Interviewer: The target is bacterial inosine-5'-monophosphate dehydrogenase, represented by this sequence: MTVARILAEKGSSVITVSPDRTLDEAIHLLADKSIGAVVVTNADGTVAGIISERDIMRVLARHGGASFDERVSAHMTTKVVTCTRTATIEDVMETMTNGRFRHIPVCEEGKLVGMISIGDVVKRRIATVEAEHQAMRDYITMA

The starting binder is a nanobody: DVQLVESGGGLVQPGGSLRLSCAASESIARMPLLAWYRQGPGEQRELVAVIFRSGSEWYADSVKGRFTISRDNAKNMVYLLMSNLRPEDTAVYYCNRFSSKPWGQGTQVTVSS

Modelled complex:
């Protein structure tokens, strides 16, 4: 199963924010949309960074809530690992595990086209394993 | 349109304990963070504690070590356990999900001898 398949099933729409917005605005967006991360995009559609629960925790630990008036660009994760639509679930799982990422932006030709969460990957991996198990059970029980 | 309703406030002696509750009208399991704020007389509302979906917690320096935030996803509840209360903890306490939605009524905590 590929990233392209996952995006087709969940949708490729991605919630984004400009680097010029405040951290408070990004946090409210996370809360209002019930999402775990927001991709920070430049005007040309390229990925500038990501703001996640981990980033918010880091800001709170170092500076408290007063820093929420500062720009997203000052606090976002800028070393963002991305994938393409042709990546497999296994490729994405390996990337997330090695980097300890919970979200990975999907880019094509330098432009953001979607995002995959660890939940997206795990859900589909479990479904695949269950289908394989059921197919094996059916084969064994044929009369 | 999630509604968050605070309760559990009251009058307590200095050094006492109190547990605040926040009941949600919908599931909180998918909310990335939930928070308690407080507003003292003539003061601006301040962030007190945050709990993330991952279970990670943050506390303002003024309450660290005395307050504990928790969540029960099955009951759609958020709690604030307050210990070793001081007169300066006197405030209306609010539960919020870092949303632009209006604040609830809050629950009054008064620490007085």
């Amino acid at each position: 199963m590929t990233v392209a398949r996952i995006l087709a099933e969940k949708g490729s729409s991605v919630i984004t924010v400009s680097p010029d917005r405040t951290l408070d605005e990004a946090i409210h967006l996370l809360a209002d949309k019930s999402i775990g991360a927001v991709v920070v995009t430049n005007a040309d559609g390229t990925v500038a960074g990501i703001i996640s629960e981990r980033d918010i925790m880091r800001v709170l630990a170092r500076h408290g809530g007063a820093s929420f008036d500062e720009r997203v660009s000052a606090h976002m994760t800028t070393k963002v690992v991305t994938c393409t639509r042709t990546a497999t679930i296994e490729d994405v799982m390996e990337t997330m595990t090695n980097g300890r990422f919970r979200h990975i932006p999907v880019c094509e030709e330098g432009k953001l086209v979607g995002m995959i969460s660890i939940g997206d990957v795990v859900k589909r991996r479990i479904a695949t394993v269950e289908a394989e198990h059921q197919a094996m059970r059916d084969y064994i029980t044929m009369a | 349109d999630v509604q968050l309703v605070e309760s559990g406030g009251g009058l307590v002696q200095p050094g006492g304990s109190l547990r605040l509750s926040c009941a949600a009208s919908e599931s909180i399991a998918r909310m990335p963070l939930l928070a308690w704020y407080r507003q003292g007389p003539g003061e601006q509302r301040e962030l007190v504690a945050v709990i993330f979906r991952s279970g990670s917690e943050w506390y303002a320096d003024s309450v660290k070590g005395r307050f504990t935030i928790s969540r029960d996803n099955a009951k759609n509840m958020v709690y604030l356990l307050m210990s070793n209360l001081r007169p300066e903890d006197t405030a209306v306490y609010y539960c919020n999900r870092f949303s632009s939605k209006p604040w609830g009524q809050g629950t009054q905590v008064t620490v007085s001898s």

With each chain numbered sequentially, where do they meet?

Designer: On a mostly helical patch, where target Ile27, Ile56, Met57, Leu60 and Phe68 offer hydrophobic surface alongside acidic Asp24, Asp32 and Glu53. Binder Pro32 and Leu33 in CDR1, Val50, Phe52 and Trp58 in CDR2, and Phe98 in CDR3 supply most of the packing. Every structure and binding effect here comes from computation, not experiment.

Interviewer: Predict the consequence of the binder mutations P32L+S54G+F98L for target engagement.

Designer: Probably weaker engagement. Binder Pro32 rests against target Leu30, Ala31, Ser34 and Ile35, binder Ser54 hydrogen-bonds to target Glu53, and binder Phe98 covers target Ile27 and Phe68. Glycine removes a hydroxyl and the leucines reshape the packing, but the variant cannot be placed reliably.

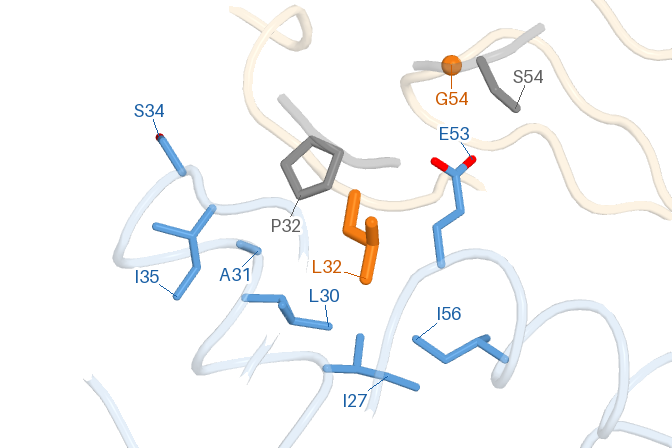
P32L+S54G near target Leu30, Ile35 and Glu53, with old side chains gray, new ones orange and target residues blue. Only one of the repeated predictions is pictured each time, with dashes for its possible hydrogen bonds; the text counts only contacts that most of the models share.

Interviewer: Does F52M+F98L undermine what the incumbent, our best design so far, does well?

Designer: Yes, the prediction says it does. Binder Phe52 lies across target Glu53, Ile56, Met57 and Leu60. Both replacements stay hydrophobic, so shape may matter, although their contacts are uncertain.

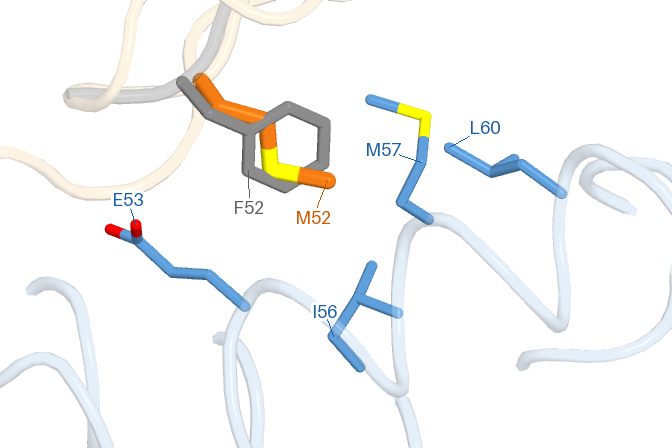
F52M beside target Glu53, Ile56, Met57 and Leu60.

Interviewer: True or false: R30Y+L33P+S99K would cost some binding.

Designer: True, predicted binding is lost. Binder Leu33 touches target Ile27 and Ile56, and binder Ser99 hydrogen-bonds to target Asp32. Proline could distort CDR1, but no dependable structure confirms that.

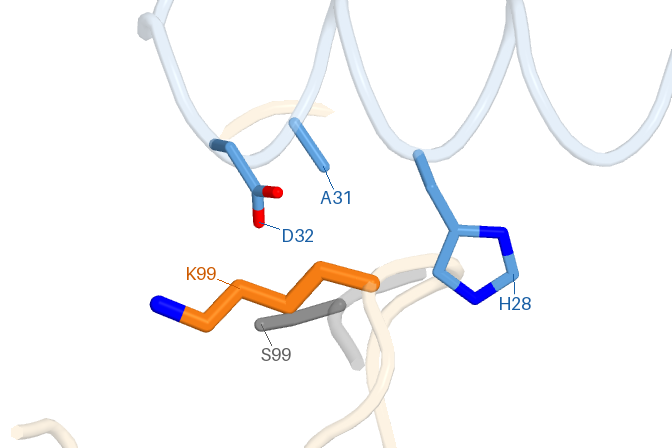
S99K near target His28, Ala31 and Asp32.

Interviewer: What happens to binding with P32V+F52I+S100I?

Designer: It is predicted to weaken, with the new contacts unresolved. Binder Ser100 only grazes target His28 and Asp32, so I suspect the branched replacements at the two established packing positions.

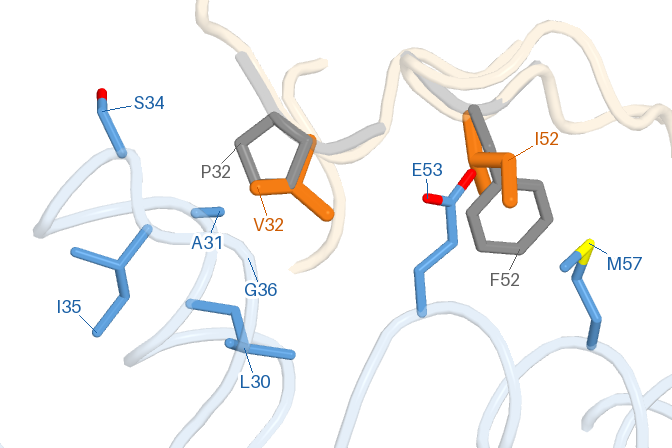
P32V+F52I near target Leu30, Ile35 and Met57.

Interviewer: Predict the consequence of F98Q+S99K.

Designer: Probably much weaker engagement. Polar glutamine replaces the ring against target Ile27 and Phe68. Lysine might complement target Asp32, but no trustworthy pose shows such a pairing.

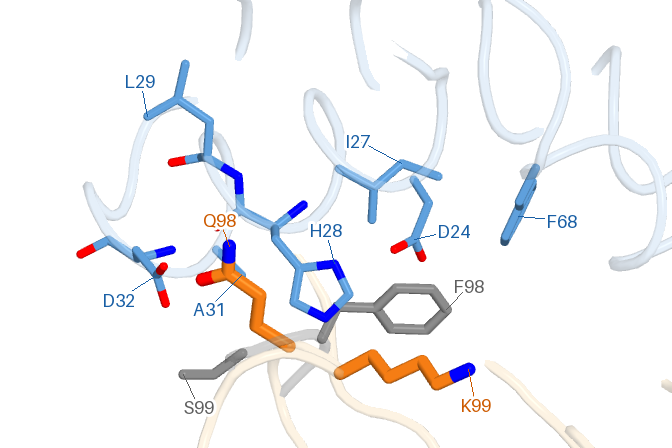
F98Q+S99K near target Ile27, Asp32 and Phe68.

Interviewer: Does L33R+F52Y+R53K undermine the incumbent?

Designer: Yes, predicted binding falls sharply. Arginine brings charge where binder Leu33 meets two target isoleucines, and burying charge is costly. That remains an inference, given the accompanying mutations and uncertain geometry.

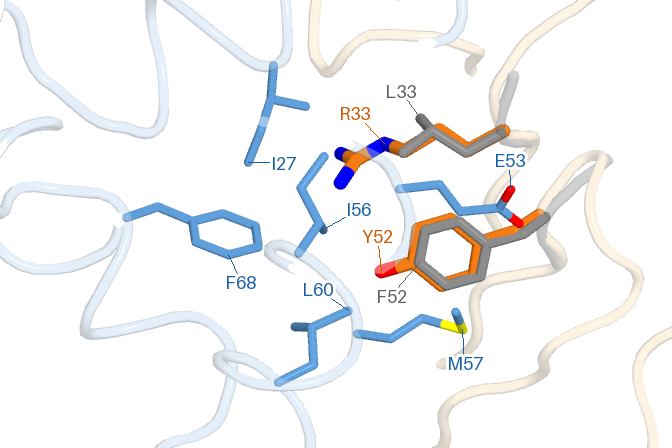
L33R+F52Y near target Ile27, Ile56 and Leu60.

Interviewer: True or false: P32W+F52V+W58M would cost binding.

Designer: True, the computed loss is large. Binder Trp58 leans on target Leu60 and hydrogen-bonds to its backbone, and methionine's side chain cannot donate that bond. The new tryptophan may also crowd CDR1, though its placement is unknown.

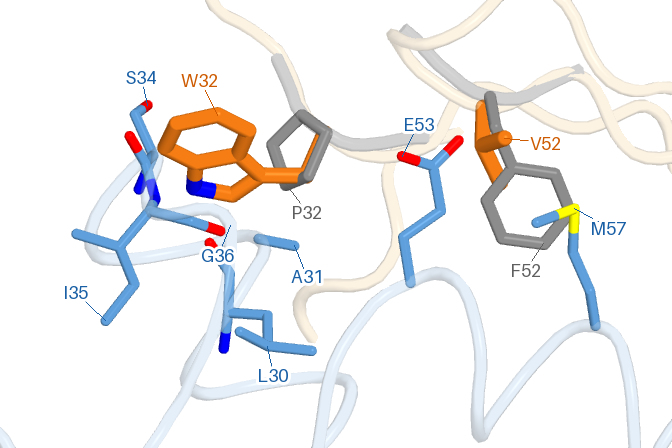
P32W+F52V near target Leu30, Ile35 and Met57.

Interviewer: What happens if we go with R30E+L33G?

Designer: Modelled binding gets weaker, and no clear pose emerges. Binder Arg30 merely brushes target Ser34, whereas glycine deletes a side chain that meets target Ile27 and Ile56. Added negative charge may also suit this acidic site poorly.

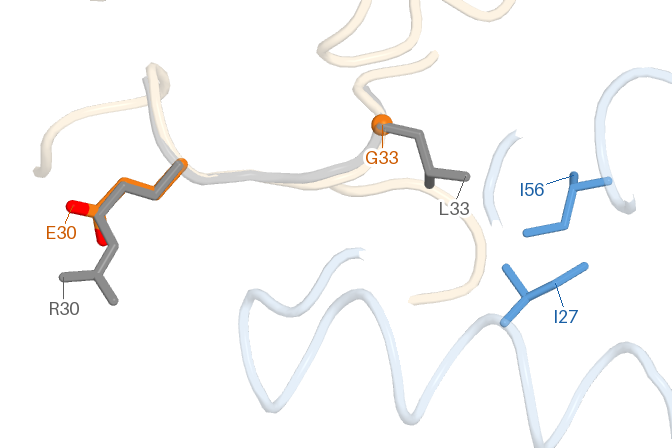
R30E+L33G with target Ile27 and Ile56.

Interviewer: Predict the consequence of P32R+F52M.

Designer: Probably far weaker engagement. Flexible chains replace two rings that sit against target residues including Leu30 and Met57. Their fit may be lost, but the variant's contacts cannot be assigned.

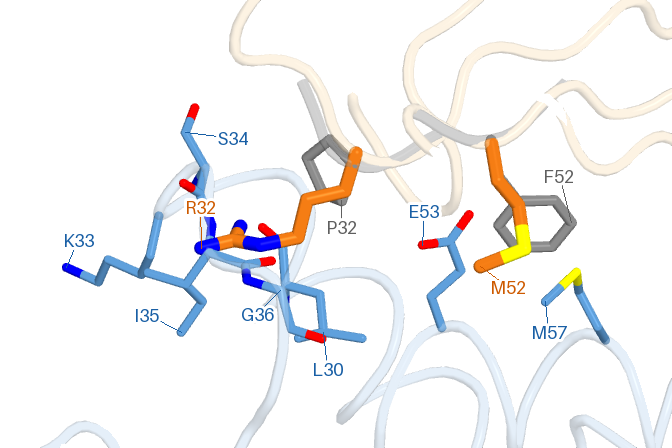
P32R+F52M near target Leu30, Glu53 and Met57.

Interviewer: Does P32G+S54N+S56R undermine the incumbent?

Designer: Yes, severely in the prediction. Glycine removes proline's packing and rigidity, while larger residues replace the serines facing target Glu53 and Met57. Without a reliable structure, I cannot separate these effects.

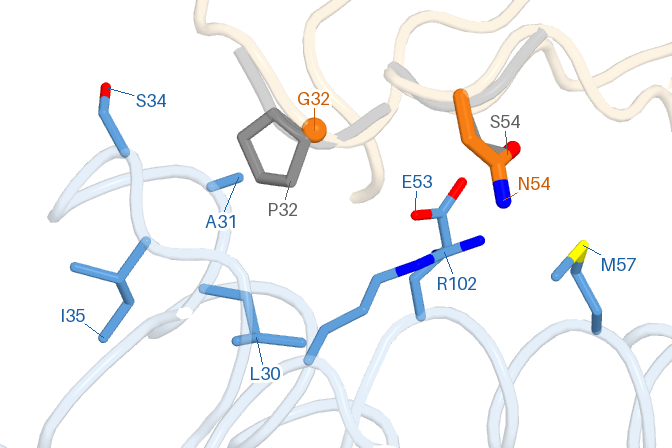
P32G+S54N near target Ile35, Glu53 and Arg102.

Interviewer: True or false: R30Q+F52V+R53L would cost binding.

Designer: True, a large loss is expected. Both binder arginines make only glancing contact, so shrinking binder Phe52 against target Ile56, Met57 and Leu60 is a plausible cause. The new arrangement is too uncertain to tell.

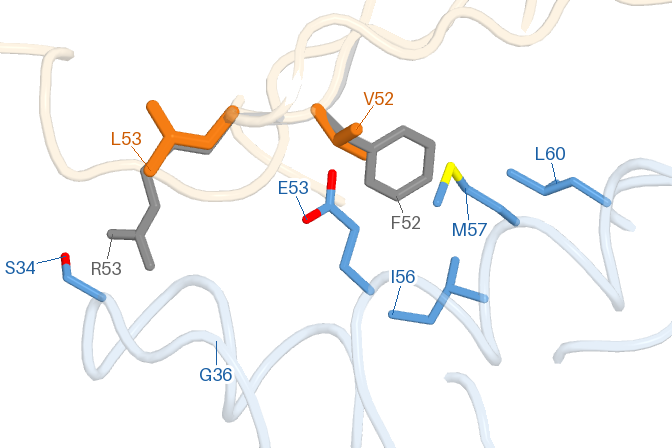
F52V+R53L near target Glu53, Met57 and Leu60.

Interviewer: What happens with R53T+S56D+S99R?

Designer: Predicted binding improves, and this replaces the starting design as incumbent. Binder Thr53 hydrogen-bonds to target Glu53, though binder Ser54 stops doing so, and binder Asp56 keeps the contact with target Met57.

Binder Arg99 trades serine's bond to target Asp32 for salt bridges with target Asp24 and Asp69 and a backbone hydrogen bond to target His28. Binder Arg97 now pairs with target Asp32. Better charge matching probably helps, but no mutation is isolated.

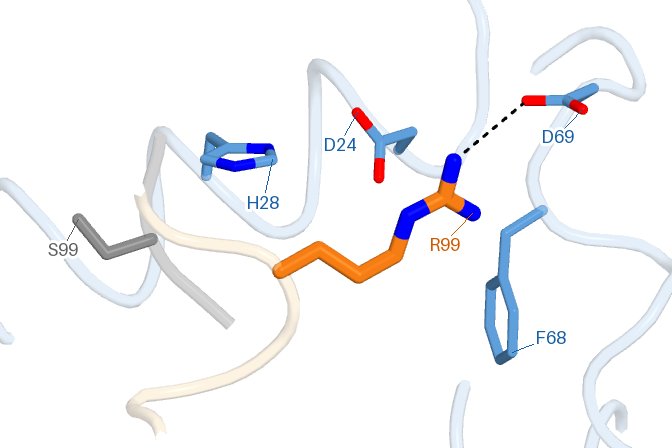
S99R near target Asp24, His28, Phe68 and Asp69.

Interviewer: Predict the consequence of L33I+D56Q+F98S.

Designer: Probably much weaker engagement, with no credible pose. Small, polar serine cannot cover target Ile27 and Phe68 as binder Phe98 does, and isoleucine may disturb neighbouring packing.

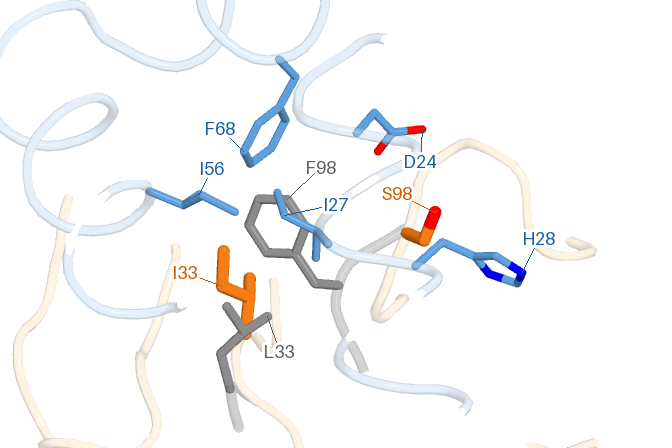
L33I+F98S near target Ile27, Ile56 and Phe68.

Interviewer: Does T53S+R97S+S100R undermine the incumbent?

Designer: No, it is predicted to build on it, and all three carry forward. Binder Arg100 takes over the salt bridge to target Asp32 from binder Arg97, while binder Ser53 keeps a hydrogen bond to target Glu53. Binder Leu47 gains contact with target Phe68, although binder Arg99 loses its bridge to target Asp24. The charge may be better placed here.

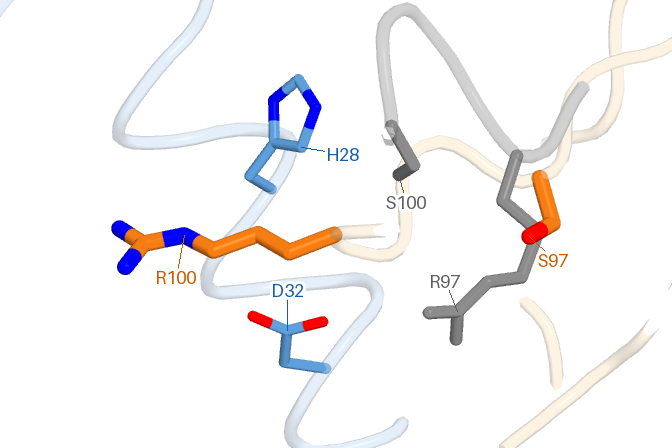
R97S+S100R near target His28 and Asp32.

Interviewer: True or false: P32R+W58M would cost binding.

Designer: True, predicted binding drops greatly. Binder Arg32 gains a salt bridge with target Glu53 but abandons proline's packing against target Leu30 and Ala31. Binder Met58 still touches target Leu60, without the backbone hydrogen bond. A new salt bridge apparently cannot repay those losses.

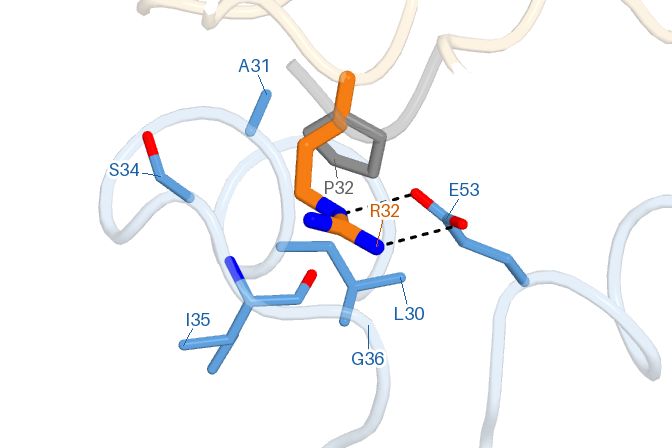
P32R near target Leu30, Ala31, Ile35 and Glu53.

Interviewer: What happens with F52D+S97R?

Designer: Computed binding improves, giving a new incumbent. The pose shifts, and binder Phe98 picks up target Ile56 and Leu60, which binder Phe52 previously covered. Yet binder Asp52 sits near the like charge of target Glu53, and the restored binder Arg97 hardly reaches target Ala31. The mutated residues' contacts do not explain the gain, though the repacking might.

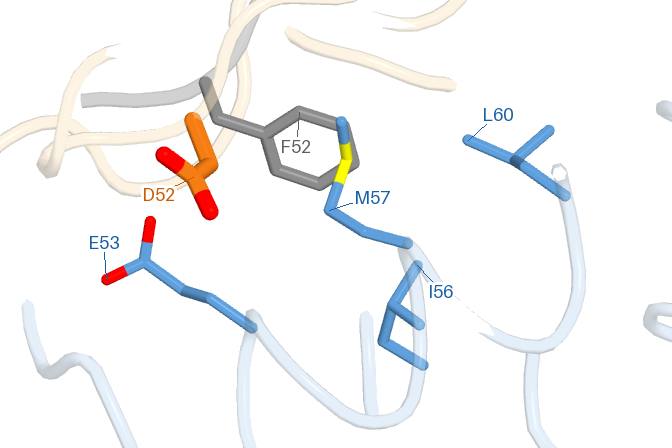
F52D beside target Glu53, Ile56, Met57 and Leu60.

Interviewer: Predict the consequence of R99L+R100T.

Designer: Probably little change in engagement, so the incumbent stays. In its shifted pose, binder Arg99 again pairs with target Asp24, and binder Arg100 with target Asp32. Both bridges vanish this round, but binder Leu99 preserves packing against target Ile27 and Phe68 and the backbone bond to target His28. Binder Arg97 also gains a hydrogen bond to the backbone of target Ala31, which may compensate.

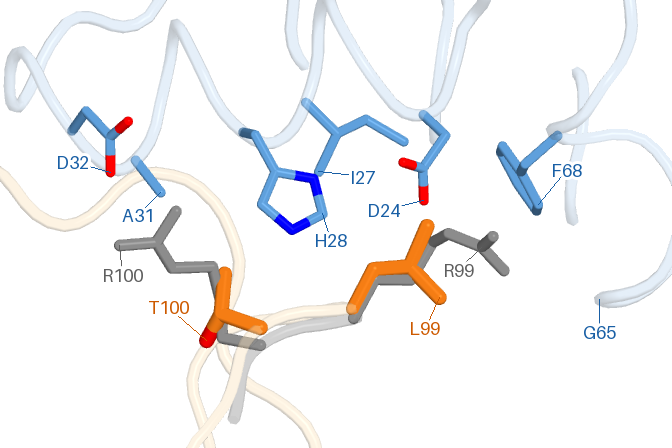
R99L+R100T near target Asp24, Ile27, Asp32 and Phe68.

Interviewer: Which design comes out best overall?

Designer: The one carrying F52D+R53S+S56D+S99R+S100R, which has a confidently modelled interface and is predicted to bind far better than the start: DVQLVESGGGLVQPGGSLRLSCAASESIARMPLLAWYRQGPGEQRELVAVIDSSGDEWYADSVKGRFTISRDNAKNMVYLLMSNLRPEDTAVYYCNRFRRKPWGQGTQVTVSS

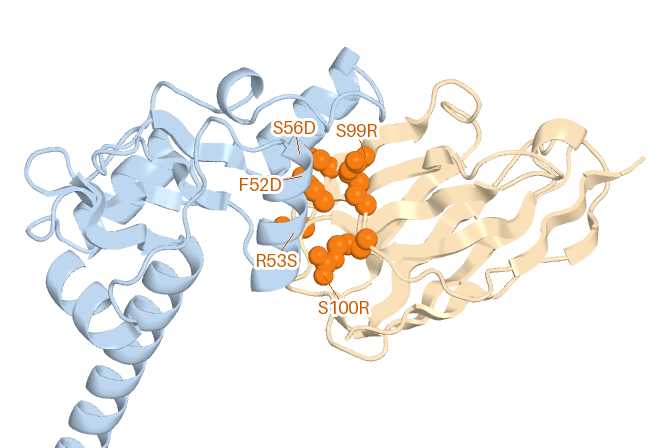
The final complex, with the target pale blue, the binder pale orange and side chains that differ from the start as orange spheres.

Interviewer: What does this target want from a binder?

Designer: The predictions favor a hydrophobic core: binder Phe98 against target Ile27, Ile56, Leu60 and Phe68, supported by the binder's compact Pro32 and aliphatic Leu33 and Val50. Binder Trp58 adds packing and a hydrogen bond to the target backbone.

Around that core, they favor a small hydroxyl residue at binder position 53 for target Glu53. Arginines at binder positions 99 and 100 suit target Asp24 and Asp32, although leucine and threonine together do about as well. Binder position 52 need not be aromatic in the pose where Phe98 covers for it.

They argue against replacing binder Pro32, Leu33, Trp58 or Phe98, even to gain a salt bridge. Every round combines mutations, however, so these preferences for individual positions remain inferences.